# A nanobody against a Helicobacter zinc finger protein

The target is a zinc finger DksA/TraR C4-type domain-containing protein from an unclassified Helicobacter.

Target sequence: MRHLEILKLGDVLNERLKHLEGISLAQTRHIKELNGQDIRDNADAVFLRSQIRLETSVLEKYHTEISEIKNSLKKIETKIYGVCEMCDDDISIERLRLKPHAKYCTSCRTIYEDHKSKEEL

Starting nanobody, numbered sequentially along the chain: QVQLVESGGGLVQAGGSLRLSCAASESSISDYAMGWFRQAPGPEREFVATITADGDDTYYRNSVKGRFTISRDNAKNTVYLQMNNMKPEDTAVYYCAAWDPSILSYDDEDDYWGQGTQVTVSS

Here is the predicted structure of the unmutated complex.
Amino acid sequence: MRHLEILKLGDVLNERLKHLEGISLAQTRHIKELNGQDIRDNADAVFLRSQIRLETSVLEKYHTEISEIKNSLKKIETKIYGVCEMCDDDISIERLRLKPHAKYCTSCRTIYEDHKSKEEL
Amino acid sequence: QVQLVESGGGLVQAGGSLRLSCAASESSISDYAMGWFRQAPGPEREFVATITADGDDTYYRNSVKGRFTISRDNAKNTVYLQMNNMKPEDTAVYYCAAWDPSILSYDDEDDYWGQGTQVTVSS
């Protein structure tokens, strides 16, 4: 049963990947077009650079998610998807449906977040 | 068809090292993901280490990370597991497995498995 749910998640991740790759490619082209514009007014130049910065930030988020999906698909292909990287126990299917790229089960994630908060003090 | 034969198992003292080899025949392993799994007395095999077909990515069970290293040599049609700083809890039968990563199945019945090699770590 668990392995059937993992395969269903894999199908969802593949569809998401195809979608993100498509919109990422389109946004890359748009940013190139913005960079190629001939600008003669200083106010137009400031506005255009702000637009490019915003769209580049969005594109970086797409690339991050694409990378996360590809890594999760590799884990499925190598039969280790959904294994907590801290305690080696299974990550619940419910958690994986909400956070497909989770590295830790809920309890280990709490420990990780507590350690990060203490280090920042 | 891929046939897998493990070797290199045996008795080792705690803190010692062993290197397992998994030689494949009948077919090249270059298109297959590979892994080492182990079964101690108990109900289930557990993964130990896995490696992608191209060898670019490796994954380890947390309890062996930093101590065990999986590698592959596609020219020799062989996968290795280097086991360092061994502990009594590493005692198990170790199995080599191969599967086609393009066929997304967690069903063990579609995979190729070796016969297993016993590894025993004494105190």

All structures and effects described here come from computational prediction, not from measurement.

## Round 1: Position 105

Mutating the binder's serine 105 to asparagine, in CDR3, leaves predicted binding about the same. Neither version settles into a reliable pose, so this polar exchange cannot be read through contacts. The starting design remains the baseline.

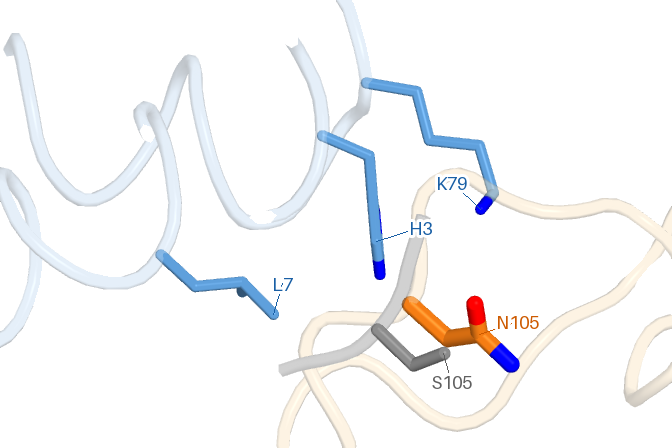
Serine 105 to asparagine near target His3, Leu7 and Lys79, with the old side chain gray, the new one orange and target residues blue. Throughout, dashed lines are the polar contacts of just the one model drawn; the text goes by what most predictions agree on, which may be fewer bonds.

## Round 2: Position 106

Changing the binder's tyrosine 106 to tryptophan, also in CDR3, is expected to reduce affinity. The ring system is larger, but with both poses uncertain, no contact explains the loss. Tyrosine stays.

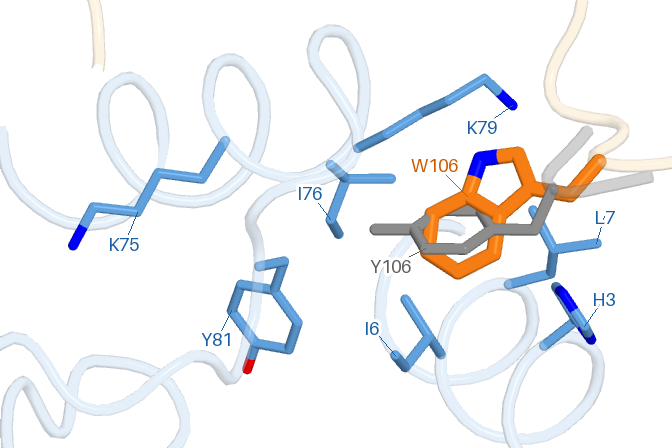
Tyrosine 106 to tryptophan near target His3, Ile76 and Lys79.

## Round 3: Positions 57 and 108

Two binder mutations, aspartate 57 to tyrosine in CDR2 and aspartate 108 to glutamate in CDR3, are together predicted to boost binding. A credible pose emerges, with Tyr57 against target Lys74, while Glu108 makes no lasting contact. An aromatic face suits lysine's hydrocarbon stem, but neither mutation can be credited alone. Both enter the baseline.

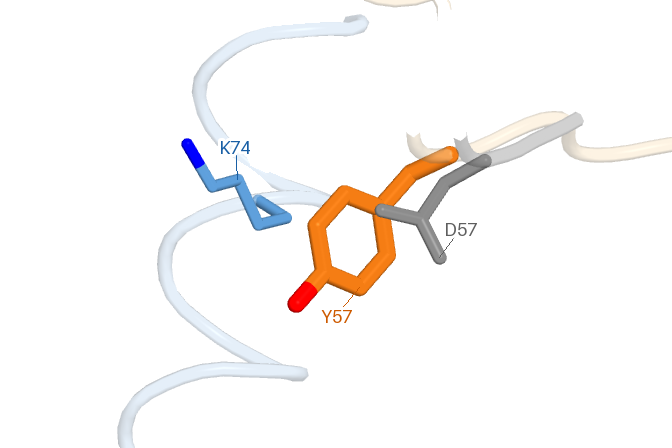
Aspartate 57 to tyrosine beside target Lys74.

## Round 4: Position 101

With proline 101 to glycine in CDR3, the nanobody is predicted to bind worse. Proline rests against target Glu77, which glycine only grazes. A new hydrogen bond from binder Tyr59 to target Asn71 does not compensate. Proline's ring may be holding the loop in shape, and it is retained.

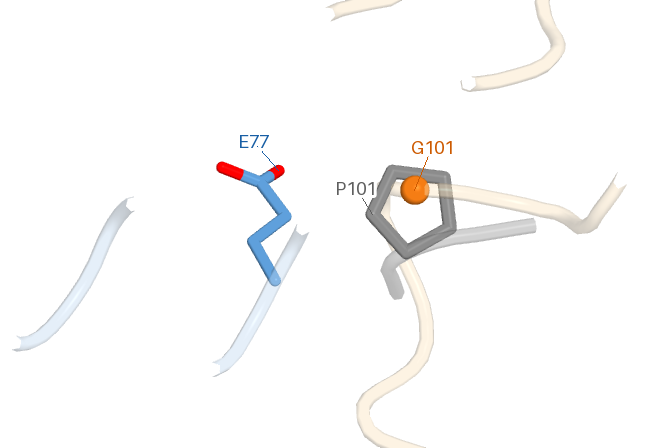
Proline 101 to glycine beside target Glu77.

## Round 5: Position 50

The binder's threonine 50 to valine mutation, in CDR2, is expected to enhance affinity. Threonine donates or accepts a hydrogen bond at the backbone of target Thr78, whereas valine packs against Thr78 and Ile80. Replacing a hydroxyl with a methyl probably suits this nonpolar spot.

The surroundings also shift. Binder Asp56 gains a salt bridge to target Lys74, and binder Asn62 a hydrogen bond to the target's Glu85 backbone. Binder Tyr59 leaves target Lys74, Lys75 and Thr78 for Glu85. Val50 joins the baseline.

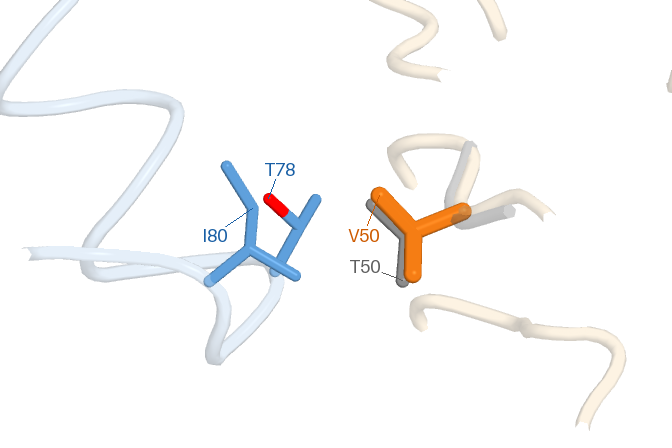
Threonine 50 to valine beside target Thr78 and Ile80.

## Round 6: Position 106

Predicted affinity is essentially unchanged by mutating the binder's tyrosine 106 to glutamate. Tyrosine touches target Ile6 and Lys79 and hydrogen-bonds to the Ile76 backbone. Glutamate instead lies against target His3, bonding to it through its own backbone, while binder Leu104 moves from target Lys79 to Leu7. The two arrangements appear comparable, and the baseline stands.

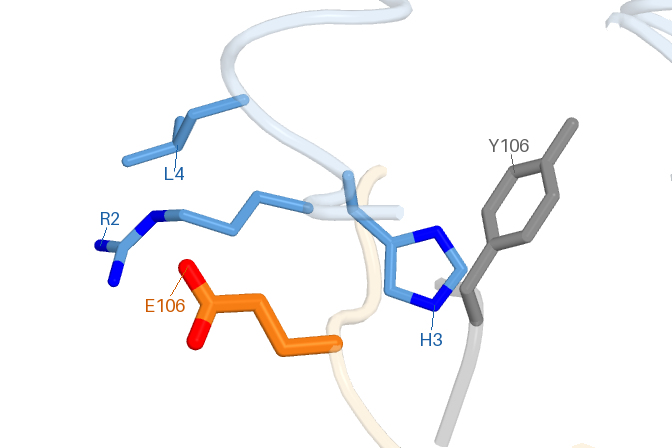
Tyrosine 106 to glutamate near target Arg2, His3 and Leu4, with the old binder laid onto the new pose.

## Round 7: Position 34

Methionine 34 to alanine, in the binder's CDR1, has little effect on predicted binding. Neither side chain consistently reaches the target, which probably explains the indifference, although binder Leu104 picks up target Leu7. The mutation is not kept.

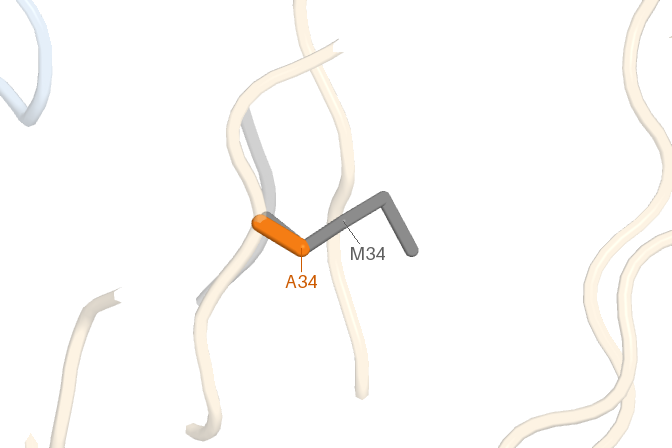
Methionine 34 to alanine, with no target residue close enough to draw.

## Round 8: Positions 59 and 111

Combining tyrosine 59 to isoleucine in CDR2 with aspartate 111 to glutamine in CDR3 yields a far poorer predicted binder. In the baseline, Tyr59 lies against target Ile80 and Glu85, and Asp111 forms a salt bridge with target Lys79. The variant gives up both a ring and a charge, and has no dependable pose. This round cannot separate the two effects, and both mutations are dropped.

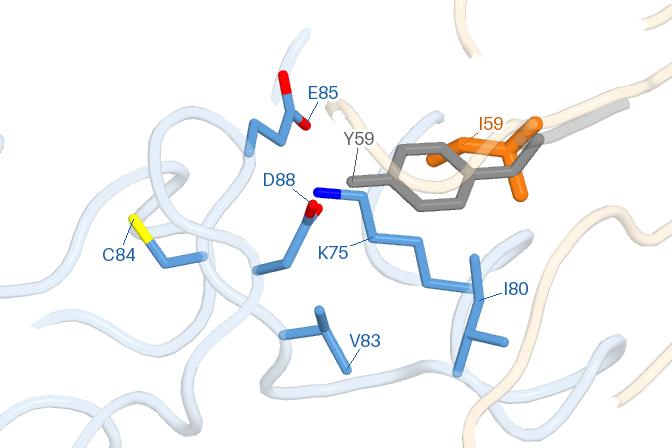
Tyrosine 59 to isoleucine near target Lys75, Ile80 and Glu85.

## Round 9: Position 57

Mutating the binder's tyrosine 57 to glutamate is expected to reduce affinity sharply. The ring's contact with target Lys74 disappears along with any well-defined pose. Although glutamate could in principle pair with lysine, this site seems to prefer a broad packing surface, consistent with the uncertain pose of the original aspartate design. Tyr57 remains.

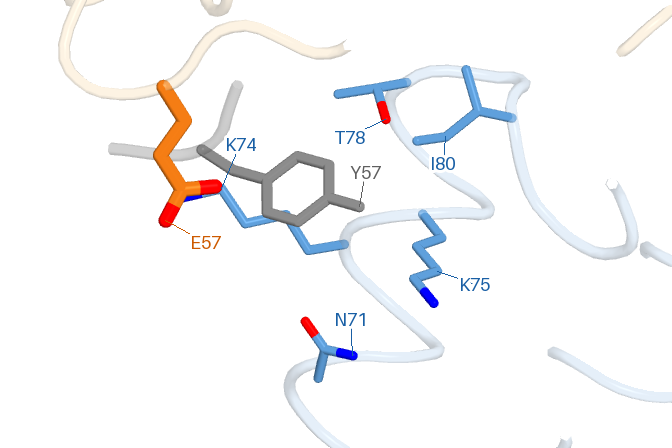
Tyrosine 57 to glutamate near target Asn71, Lys74 and Lys75.

## Round 10: Position 99

The nanobody is predicted to bind much worse after tryptophan 99 to serine in CDR3. Tryptophan hydrogen-bonds to the backbone of target Glu77 and covers Thr78 and Lys79. With serine, the pose becomes uncertain, probably because so small a side chain cannot span these residues. The baseline is unchanged.

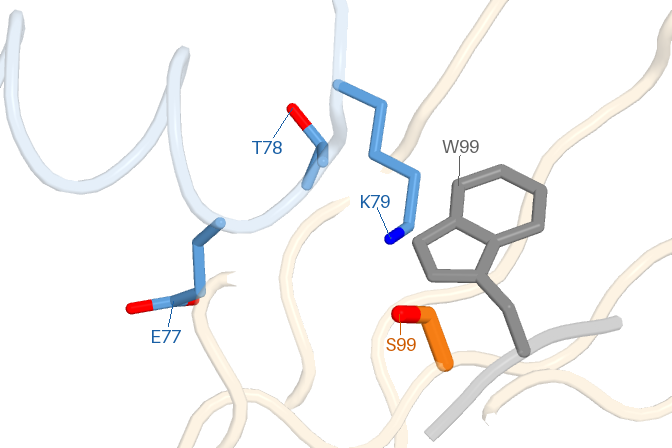
Tryptophan 99 to serine beside target Glu77, Thr78 and Lys79.

## Round 11: Position 59

Changing tyrosine 59 to phenylalanine gives a better predicted binder. The ring keeps target Ile80 but leaves Glu85 for Asn71, Lys74 and Lys75. Without its hydroxyl, it may settle more easily against the target's helix.

Binder Arg61, in the framework, gains packing and a salt bridge with target Asp88. Binder Asn62 now packs against target Glu85, losing its hydrogen bond there and its packing on Asp88. The bridge from binder Asp56 to target Lys74 also goes. Phe59 is carried forward.

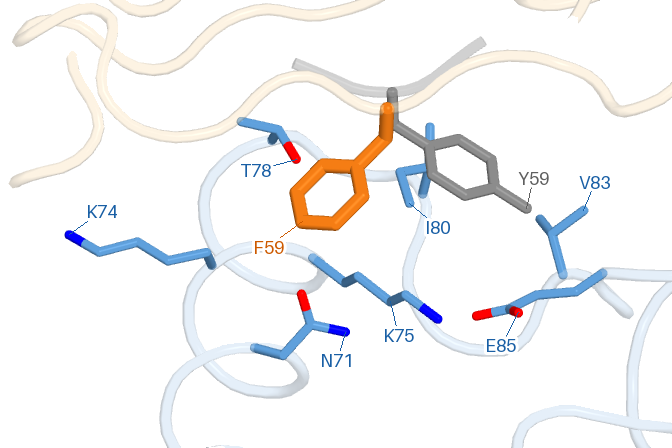
Tyrosine 59 to phenylalanine near target Asn71, Lys74, Lys75 and Ile80.

## Round 12: Position 51

Isoleucine 51 to threonine, in the binder's CDR2, is predicted to be neutral for binding. Both residues merely brush target Thr78, so polarity here seems to matter little to the interface. Isoleucine stays.

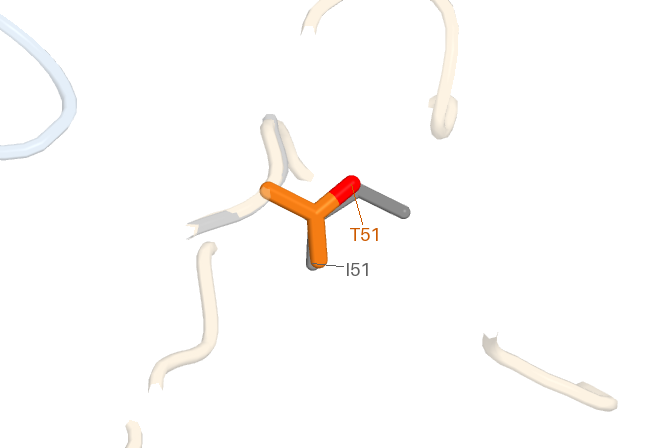
Isoleucine 51 to threonine, with no target residue near enough to show.

## Round 13: Position 111

On its own, the binder's aspartate 111 to glutamine mutation is predicted to diminish binding. Glutamine still touches target Lys79 but cannot form the salt bridge, and binder Leu104 loses target Ile76, Glu77 and Lys79. The negative charge appears useful and is retained. The milder loss than in round 8 suggests that Ile59 also contributed there, although the baselines differ.

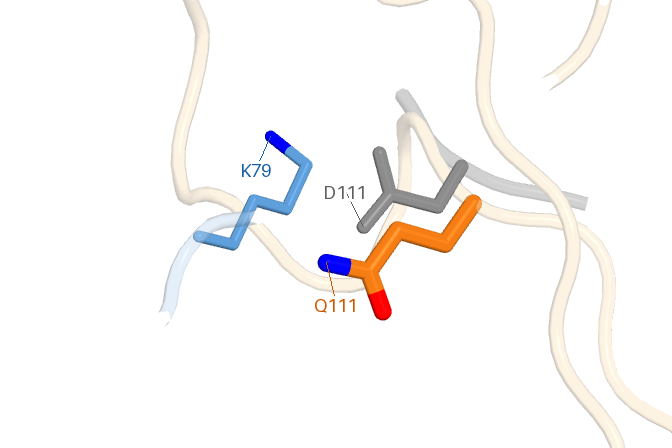
Aspartate 111 to glutamine beside target Lys79.

## Round 14: Position 101

Proline 101 to methionine makes the nanobody a much poorer predicted binder. Methionine preserves the contact with target Glu77. Binder Leu104, however, loses target Ile76 and Lys79, while binder Tyr106 gains packing on target Ile6 and Ile76. These exchanges hardly explain so large a drop. Together with the glycine result, it suggests that proline's backbone constraint is what counts. Proline is kept.

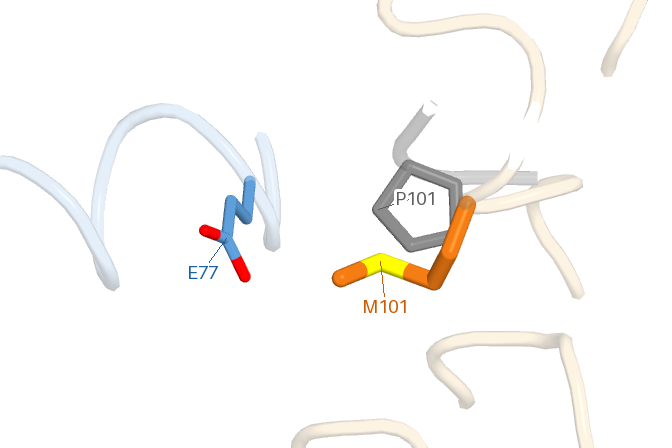
Proline 101 to methionine beside target Glu77.

## Round 15: Position 99

Mutating the binder's tryptophan 99 to aspartate is predicted to diminish binding greatly. No reliable pose remains to replace the indole's contacts with target Glu77, Thr78 and Lys79. As with serine, a small polar group seems unable to stand in for the ring, even with a charge complementary to Lys79. Tryptophan stays.

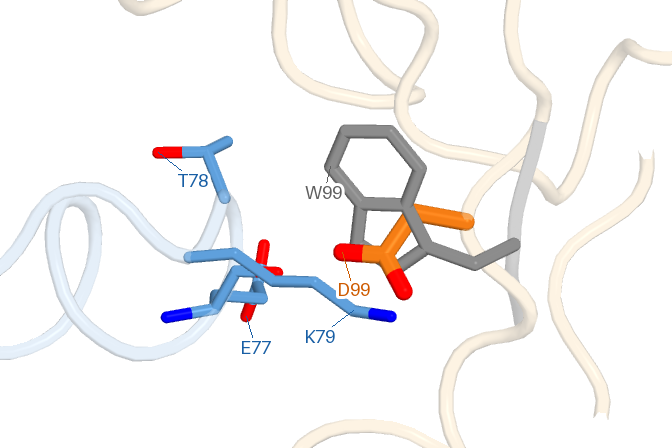
Tryptophan 99 to aspartate near target Glu77, Thr78 and Lys79, with the variant laid onto the earlier design's pose.

## Round 16: Position 106

With tyrosine 106 to phenylalanine, the nanobody is predicted to bind about as well as the baseline. The ring keeps target His3 and Lys79, adds Leu7 and loses the hydrogen bond to the Ile76 backbone. As with glutamate, that bond appears dispensable. The mutation is not adopted.

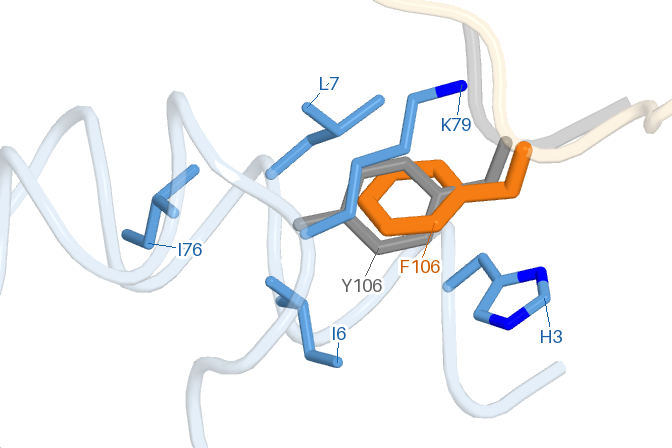
Tyrosine 106 to phenylalanine near target His3, Leu7, Ile76 and Lys79.

## What the predictions favor

The best design is the round 11 baseline, carrying Val50, Tyr57, Phe59 and Glu108. It is predicted to bind far better than the start, with moderate confidence in the interface.

Final sequence: QVQLVESGGGLVQAGGSLRLSCAASESSISDYAMGWFRQAPGPEREFVAVITADGDYTFYRNSVKGRFTISRDNAKNTVYLQMNNMKPEDTAVYYCAAWDPSILSYDEEDDYWGQGTQVTVSS

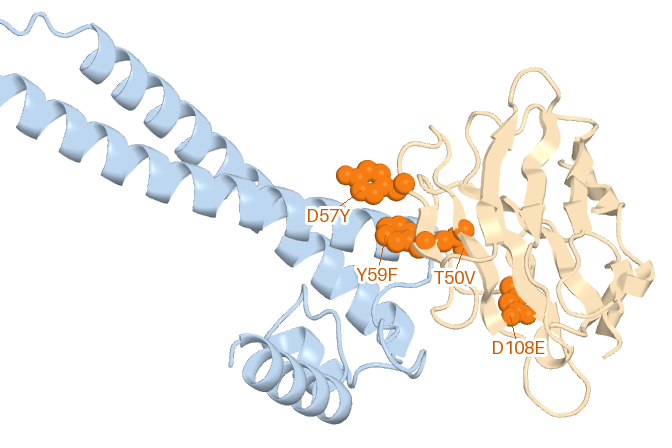
The final complex, with the target pale blue, the binder pale orange and side chains that differ from the start as orange spheres.

The predictions favor a binder that covers the target from Asn71 to Ile80, where a helix gives way to a loop. In CDR2, this means a small nonpolar valine at 50 against target Thr78 and Ile80, tyrosine at 57 on Lys74, and phenylalanine at 59 between the helix and Ile80. In CDR3, it means tryptophan at 99 across target Glu77 to Lys79, proline at 101, and an acidic residue at 111 facing Lys79. Binder Leu104 and framework residues Phe47, Arg61 and Asn62 add contacts, but are not themselves varied.

Binder positions 34 and 51 tolerate the mutations tried, and 106 accepts glutamate or phenylalanine, though tryptophan fares worse in the starting design. The predictions argue against exchanging the rings at 57 and 99 for small polar or acidic groups, even beside a target lysine, and against replacing Pro101 or neutralizing Asp111.